# Edits to a minibinder for the molybdopterin synthase sulfur carrier subunit

The target was the molybdopterin synthase sulfur carrier subunit from Thermoplasmata.

Target sequence: MKVKLRFYSAHREIVGTREMEIEIEEKATIKDVMRKLIERYPGLRELENSTLYSLNHKYAKGDEELKDGDELAIFPPVEGG

Starting binder: PVDDYIEKFKKLFGDMDDEEMEFFKEVERVFRKNVEKLEKLTPEARRKLLLKGSVVIINTLLGNKGAFEKEFEKLLDELLAEQ

A model of the two together, with the target as the first chain:
């Protein structure tokens, strides 16, 4: 099944694109996708624990299962000073 | 002041494309509309705004850009009520 990923801030910089489409296995979760991304883009490993997700325009924790045609935004929180 | 919030949230995008730039004008307008409320936030509420506001910005950009003002003001009022 196919999922669209959108990246912001540090995640966008590390991956090098604003968006991509990926094929994933059935019943894959958001965190499964993140682990796969870290394999390809090791710089994302340092961001893993602080990453925020939006699944189909709604906040997501990361343990949600993905469906064909889902849109997933991946970004860090804005840092407070 | 409000410019600090605008600068911090602008970092979500880095080098903006045209859609992001146009949307962020609305974000700036709404922040400037709410200066007084933004200045009243405690340090803890400010941290929550930076985190939850990031989600509101991304969700409305990707979903319904016209909803940003309503969704952001709802978040801001909730944070003020909690502090």
């Amino acid at each position: 099944m196919k999922v669209k990923l959108r990246f912001y801030s540090a995640h966008r910089e590390i991956v090098g694109t604003r968006e991509m489409e990926i094929e994933i296995e059935e019943k894959a979760t958001i965190k499964d996708v993140m682990r796969k991304l870290i394999e390809r883009y090791p710089g994302l490993r340092e961001l893993e624990n602080s990453t925020l997700y939006s699944l189909n325009h709604k906040y997501a924790k990361g343990d949600e299962e993905l469906k064909d045609g889902d849109e997933l935004a991946i970004f860090p929180p804005v840092e407070g000073g | 002041p409000v410019d600090d919030y605008i600068e911090k949230f602008k970092k979500l995008f880095g080098d903006m494309d045209d859609e992001e730039m146009e949307f962020f004008k609305e974000v700036e307008r709404v922040f400037r509309k709410n200066v007084e409320k933004l200045e009243k936030l405690t340090p803890e509420a400010r941290r929550k705004l930076l985190l939850k506001g990031s989600v509101v910005i991304i969700n409305t950009l990707l979903g319904n850009k016209g909803a940003f003002e309503k969704e952001f003001e709802k978040l801001l009022d909730e944070l003020l009520a909690e502090q």

All structures and binding effects described here were predicted by computation, not measured in the laboratory.

## F9R+L61D

F9R+L61D was expected to weaken binding greatly relative to the starting design, the initial baseline. Binder F9 had rested against target V78, and binder L61 against target Y8. The mutant could not be placed reliably, plausibly because charged side chains suited these hydrophobic contacts poorly.

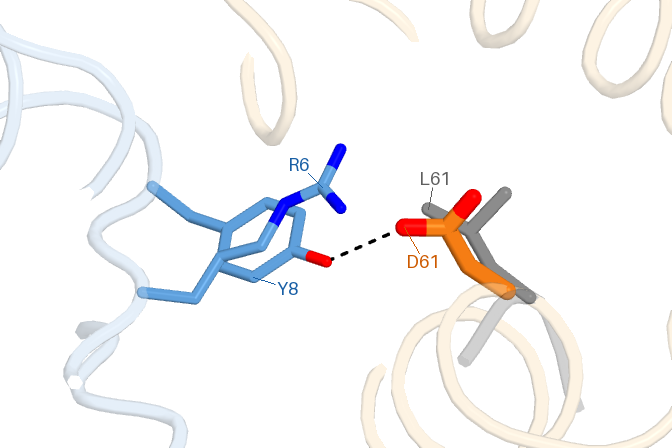
L61D near target R6 and Y8, with the old side chain gray, the new one orange and target residues blue. Dashes in these pictures mark polar contacts in a single prediction; the text goes by what most predictions agree on, which may be fewer bonds.

## L12I+L50F+I58F

With L12I+L50F+I58F in place, the target was predicted to be engaged far worse than by the baseline. Binder L12 and L50 had touched target V78, while binder I58 met target Y8 and F75. No dependable pose emerged, suggesting that shape mattered as well as hydrophobicity.

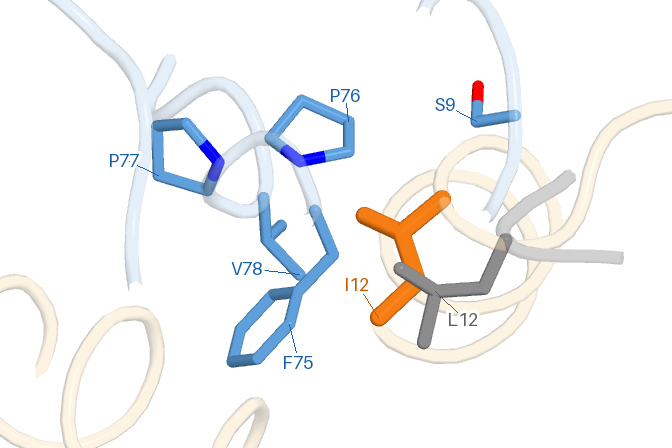
L12I beside target S9, F75, P76 and V78.

## L12N+F13L

With L12N+F13L in place, the modelled binder fell far short of the baseline. Binder N12 gained a hydrogen bond to the backbone of target P76, but put a polar amide against target V78. Binder L13 still touched target Y8, yet lacked F13's backbone hydrogen bond to target R12.

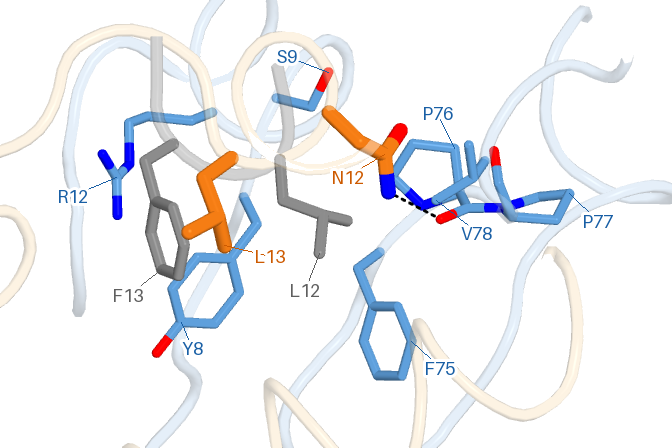
L12N+F13L among target Y8, S9, R12, P76 and V78.

## L50Q+G63P

L50Q+G63P was expected to weaken binding sharply. Binder Q50 kept leucine's contact with target V78 and added a hydrogen bond to the target G80 backbone, while binder P63 moved against target H57. These gains did not explain the result; proline may have distorted the binder's third helix.

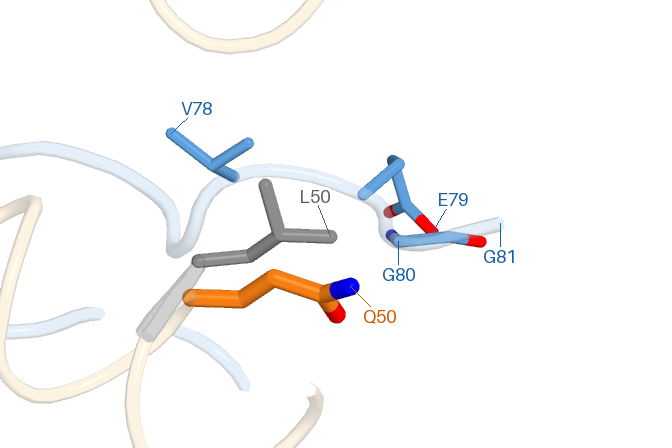
L50Q beside target V78 through G81.

## F13M+I58L+L62W

With F13M+I58L+L62W in place, predicted engagement was far poorer than the baseline's. Binder W62 spread beyond target R6 and H57 to Y8 and E71–A73, and binder L58 kept isoleucine's partners. However, binder M13 left target Y8, and binder S54 lost its hydrogen bond to target V78. The bulky indole may have displaced the helix.

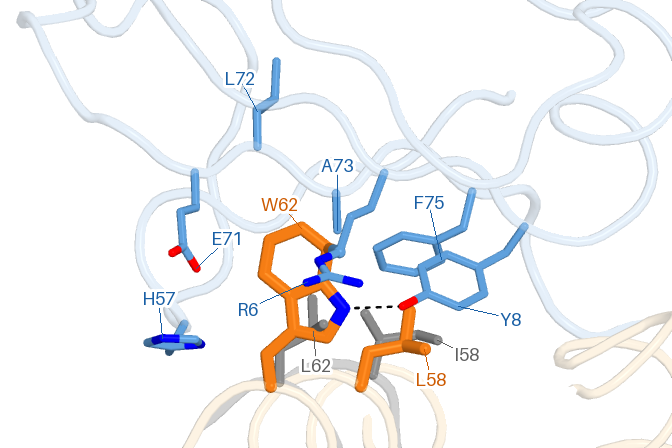
L62W+I58L among target R6, Y8, H57, A73 and F75.

## E20D+L50P

With E20D+L50P in place, the binder was predicted to underperform the baseline badly, and its pose was uncertain. Shortening binder E20 may have compromised its salt bridges to target R12 and R18. Proline could also have kinked the third helix where binder L50 had met target V78.

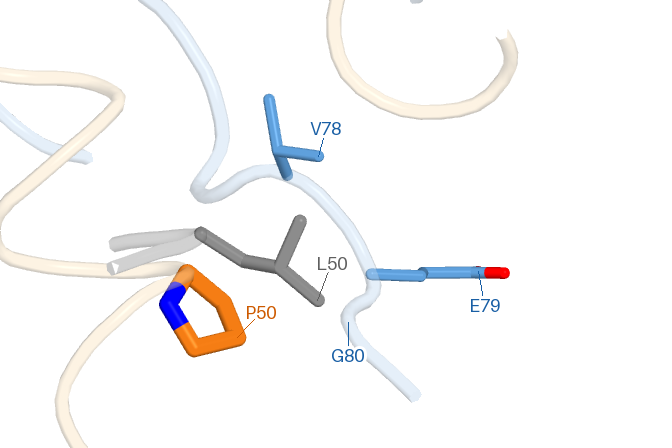
L50P near target V78, E79 and G80.

## M16P+D17N

M16P+D17N was expected to improve binding, and the mutant became the baseline. Binder N17 stayed against target R18 without aspartate's salt bridge, and binder P16, like methionine, only grazed the target. A backbone hydrogen bond to target R12 passed from binder F13 to G14. Proline may have stiffened this loop favorably, although neither edit was tested alone.

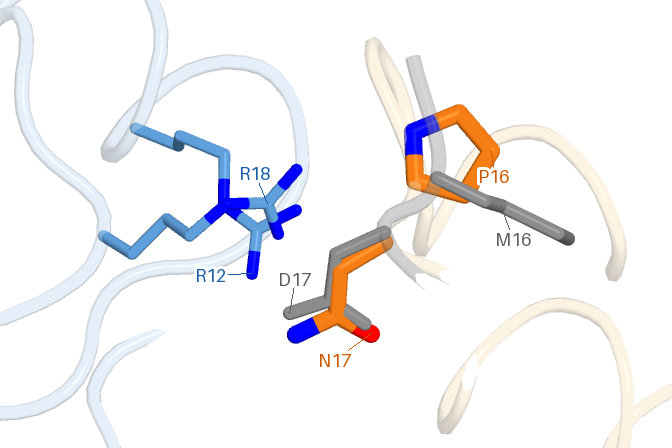
D17N+M16P near target R12 and R18.

## D15E+N17E

With D15E+N17E in place, the target was predicted to be engaged worse than by the baseline. Binder E15 retained the backbone hydrogen bond to target R18, and binder E17 restored a salt bridge to that arginine. Added charge pairing was thus insufficient, perhaps because longer, flexible side chains fitted the loop less well.

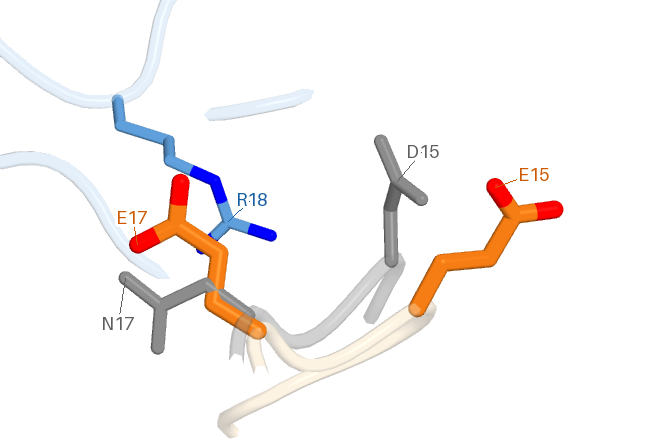
D15E+N17E beside target R18.

## E20W+V55L

With E20W+V55L in place, the modelled binder lagged far behind the baseline. Binder W20 made no lasting contact, forfeiting the salt bridges to target R12 and R18. Binder L55 still met target Y59 and F75, but binder S54 and L61 lost contacts with target V78 and Y8, respectively. Lost charge pairing and crowding could both have contributed.

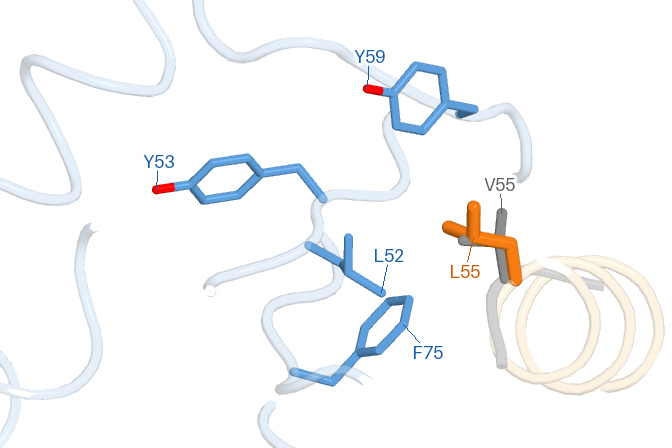
V55L among target L52, Y53, Y59 and F75.

## L12M+P16F+V55I

L12M+P16F+V55I was expected to weaken binding substantially. Binder M12 preserved leucine's contacts, F16 merely brushed target R18, and binder I55 additionally reached target L52. Hydrogen bonds from binder K11 to target S9 and binder S54 to target V78 disappeared. The latter loss had also accompanied V55L, hinting that position 55 had little spare room.

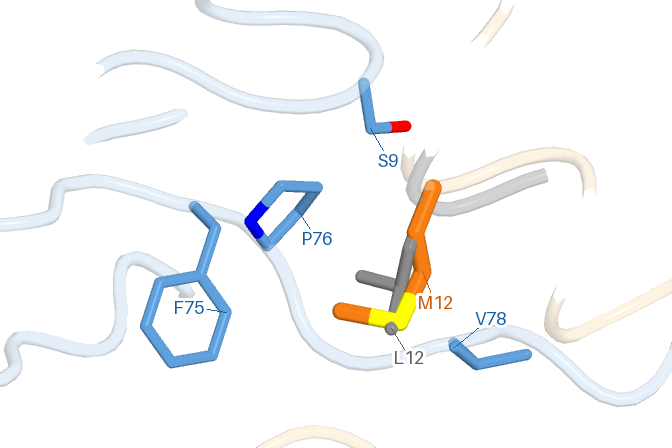
L12M beside target S9, F75, P76 and V78.

## D15E+I58M

With D15E+I58M in place, predicted engagement dropped far below the baseline's, leaving no trustworthy pose. Binder D15 had hydrogen-bonded through its backbone to target R18, and binder I58 had lain against target Y8 and F75. Those rings may have preferred isoleucine's compact, branched shape to flexible methionine.

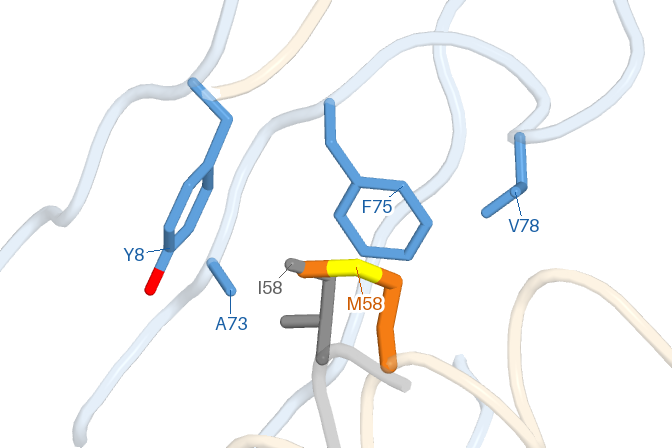
I58M near target Y8, A73, F75 and V78.

## L12A+S54L

With L12A+S54L in place, the binder was predicted to underperform the baseline severely, and could not be positioned with confidence. Alanine removed most of the binder side chain that had met target V78. Leucine eliminated binder S54's hydroxyl, which had hydrogen-bonded to the same target residue's backbone.

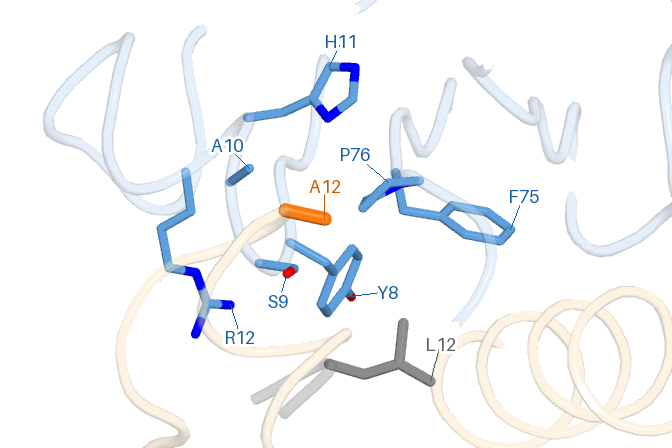
L12A, laid onto the earlier design's pose, near target Y8, S9, F75 and P76.

## L50N+L51V+E82Q

L50N+L51V+E82Q was expected to improve binding, and all three edits entered the baseline. Binder N50 kept the contact with target V78 and added a hydrogen bond to the target G80 backbone. Binder V51 retained target L52 but released P77, while binder position 82 remained outside the interface. A short amide plausibly suited the target's glycine-rich tail, but Q50 had made the same bond in a losing mutant, so that bond alone did not explain the gain.

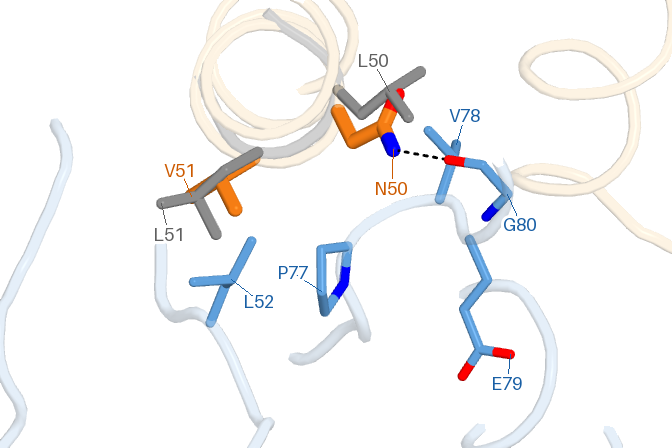
L50N+L51V beside target L52, P77, V78 and G80.

## D15E+N50M+V51M

With D15E+N50M+V51M in place, the target was predicted to be engaged far worse than by the baseline. Binder D15 had by now acquired a salt bridge to target R18 and a backbone hydrogen bond to target R12; E15 lacked both. Binder M50 lost the hydrogen bond to target G80, and binder M51 traded target L52 for P77. The loss of polar contacts was a plausible cause.

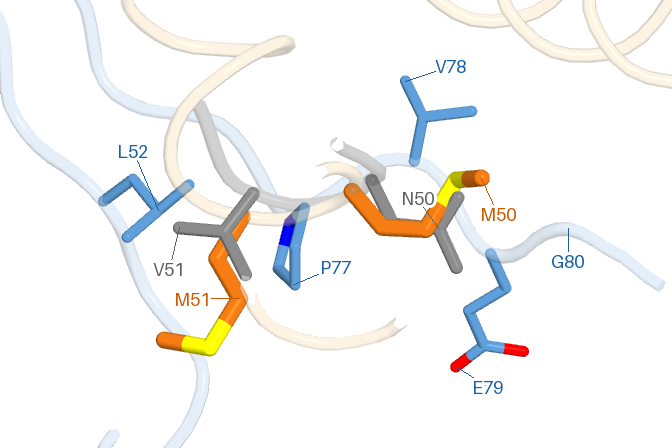
N50M+V51M beside target L52, P77, V78 and G80.

## K8A+V35A

With K8A+V35A in place, the modelled binder outbound the baseline and replaced it. Binder K8 had leaned on target V78–G80, whereas A8 only skimmed them; binder position 35 had no persistent contact before or after. Binder N50 gained a backbone-to-backbone hydrogen bond with target V78, suggesting that trimming the lysine let the target's tail settle.

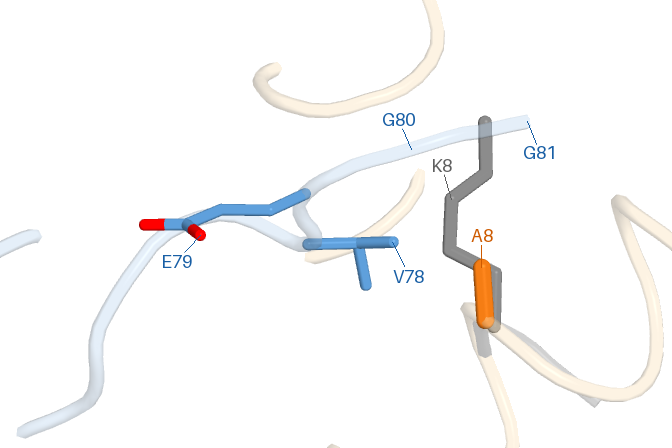
K8A near target V78 through G81.

## A8L+D15Y

A8L+D15Y was expected to weaken binding. Binder L8 put bulk back against target V78–G80, and binder N50's backbone bond to target V78 disappeared, consistent with the tail needing room. Binder Y15 kept its backbone hydrogen bonds and lay against target R12, but could not replace aspartate's salt bridge to target R18.

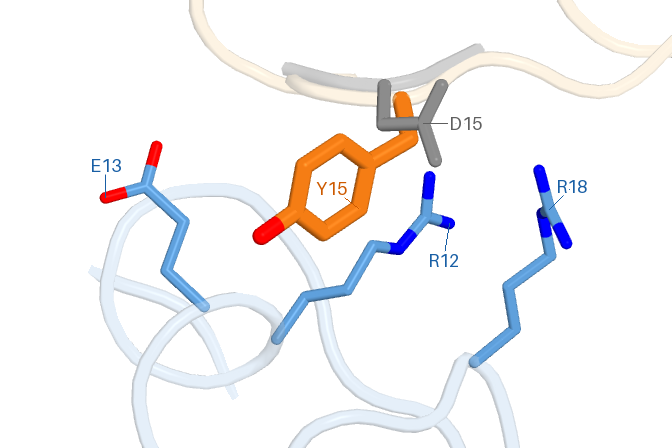
D15Y beside target R12, E13 and R18.

## K11S+F13H+E20N

With K11S+F13H+E20N in place, predicted engagement was far weaker than the baseline's, and no reliable pose was found. Binder K11 had bonded to target S9 only through its backbone. Likelier causes were the more polar ring replacing binder F13 against target Y8, and the neutral amide replacing binder E20 beside target R12 and R18.

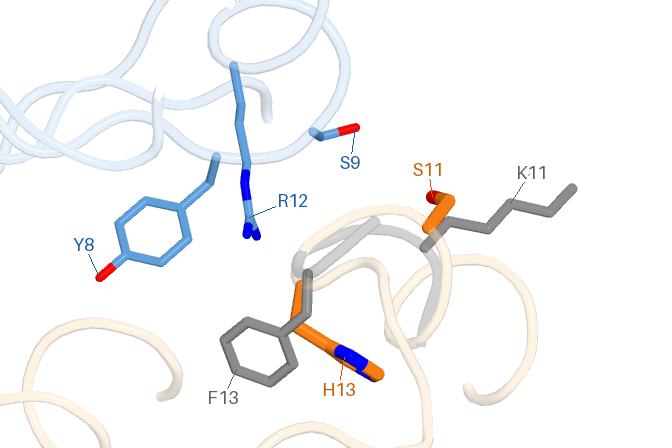
K11S+F13H near target Y8, S9 and R12.

## E20M+R46F

With E20M+R46F in place, the binder was predicted to trail the baseline by a wide margin. Binder M20 lost glutamate's salt bridges and scarcely reached target R18, while binder D15 also lost its salt bridge there. Binder R46 had only grazed target G81, and F46 made no stable contact, which pointed to E20M as the likelier cause.

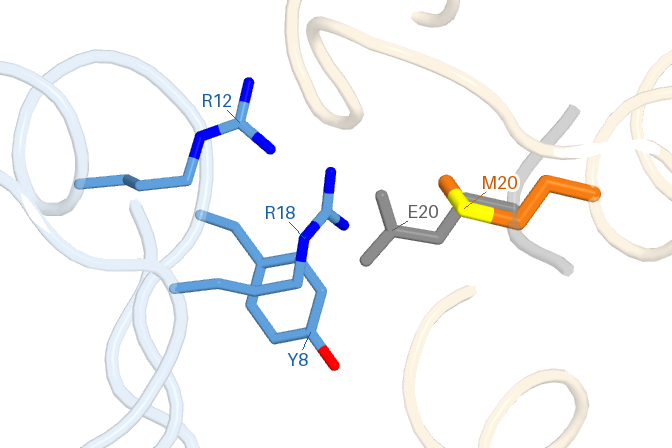
E20M near target Y8, R12 and R18.

## The final design and what the predictions favored

The best design carried K8A+M16P+D17N+V35A+L50N+L51V+E82Q. It had a confidently modelled interface and was predicted to bind far better than the starting design.

Final binder: PVDDYIEAFKKLFGDPNDEEMEFFKEVERVFRKNAEKLEKLTPEARRKLNVKGSVVIINTLLGNKGAFEKEFEKLLDELLAQQ

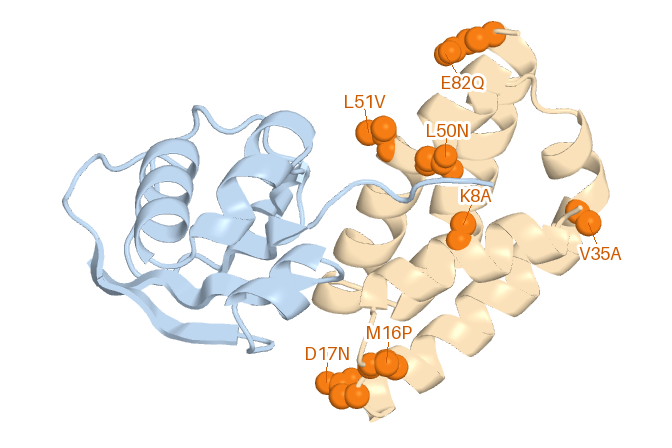
The final complex, with the target pale blue, the binder pale orange and side chains that differ from the start as orange spheres.

Because edits always came in groups, the preferences at individual positions remained inferences. The predictions favored a closely fitted hydrophobic center: binder F13, I58 and L61 against target Y8, and binder L12, V55 and I58 against target F75. Every mutant altering these positions fared far worse, even when the replacement was hydrophobic.

At target R12 and R18, the predictions favored acids of the original lengths, binder D15 and E20, with P16 and neutral N17 in the loop. Along the target's tail, they favored binder F9 against V78, a small residue at binder position 8, compact V51, and short polar N50 and S54 to bond with the target backbone. They argued against charges on hydrophobic contacts, proline in the third helix, and extra bulk at binder positions 8, 55 and 62, even where it added contacts.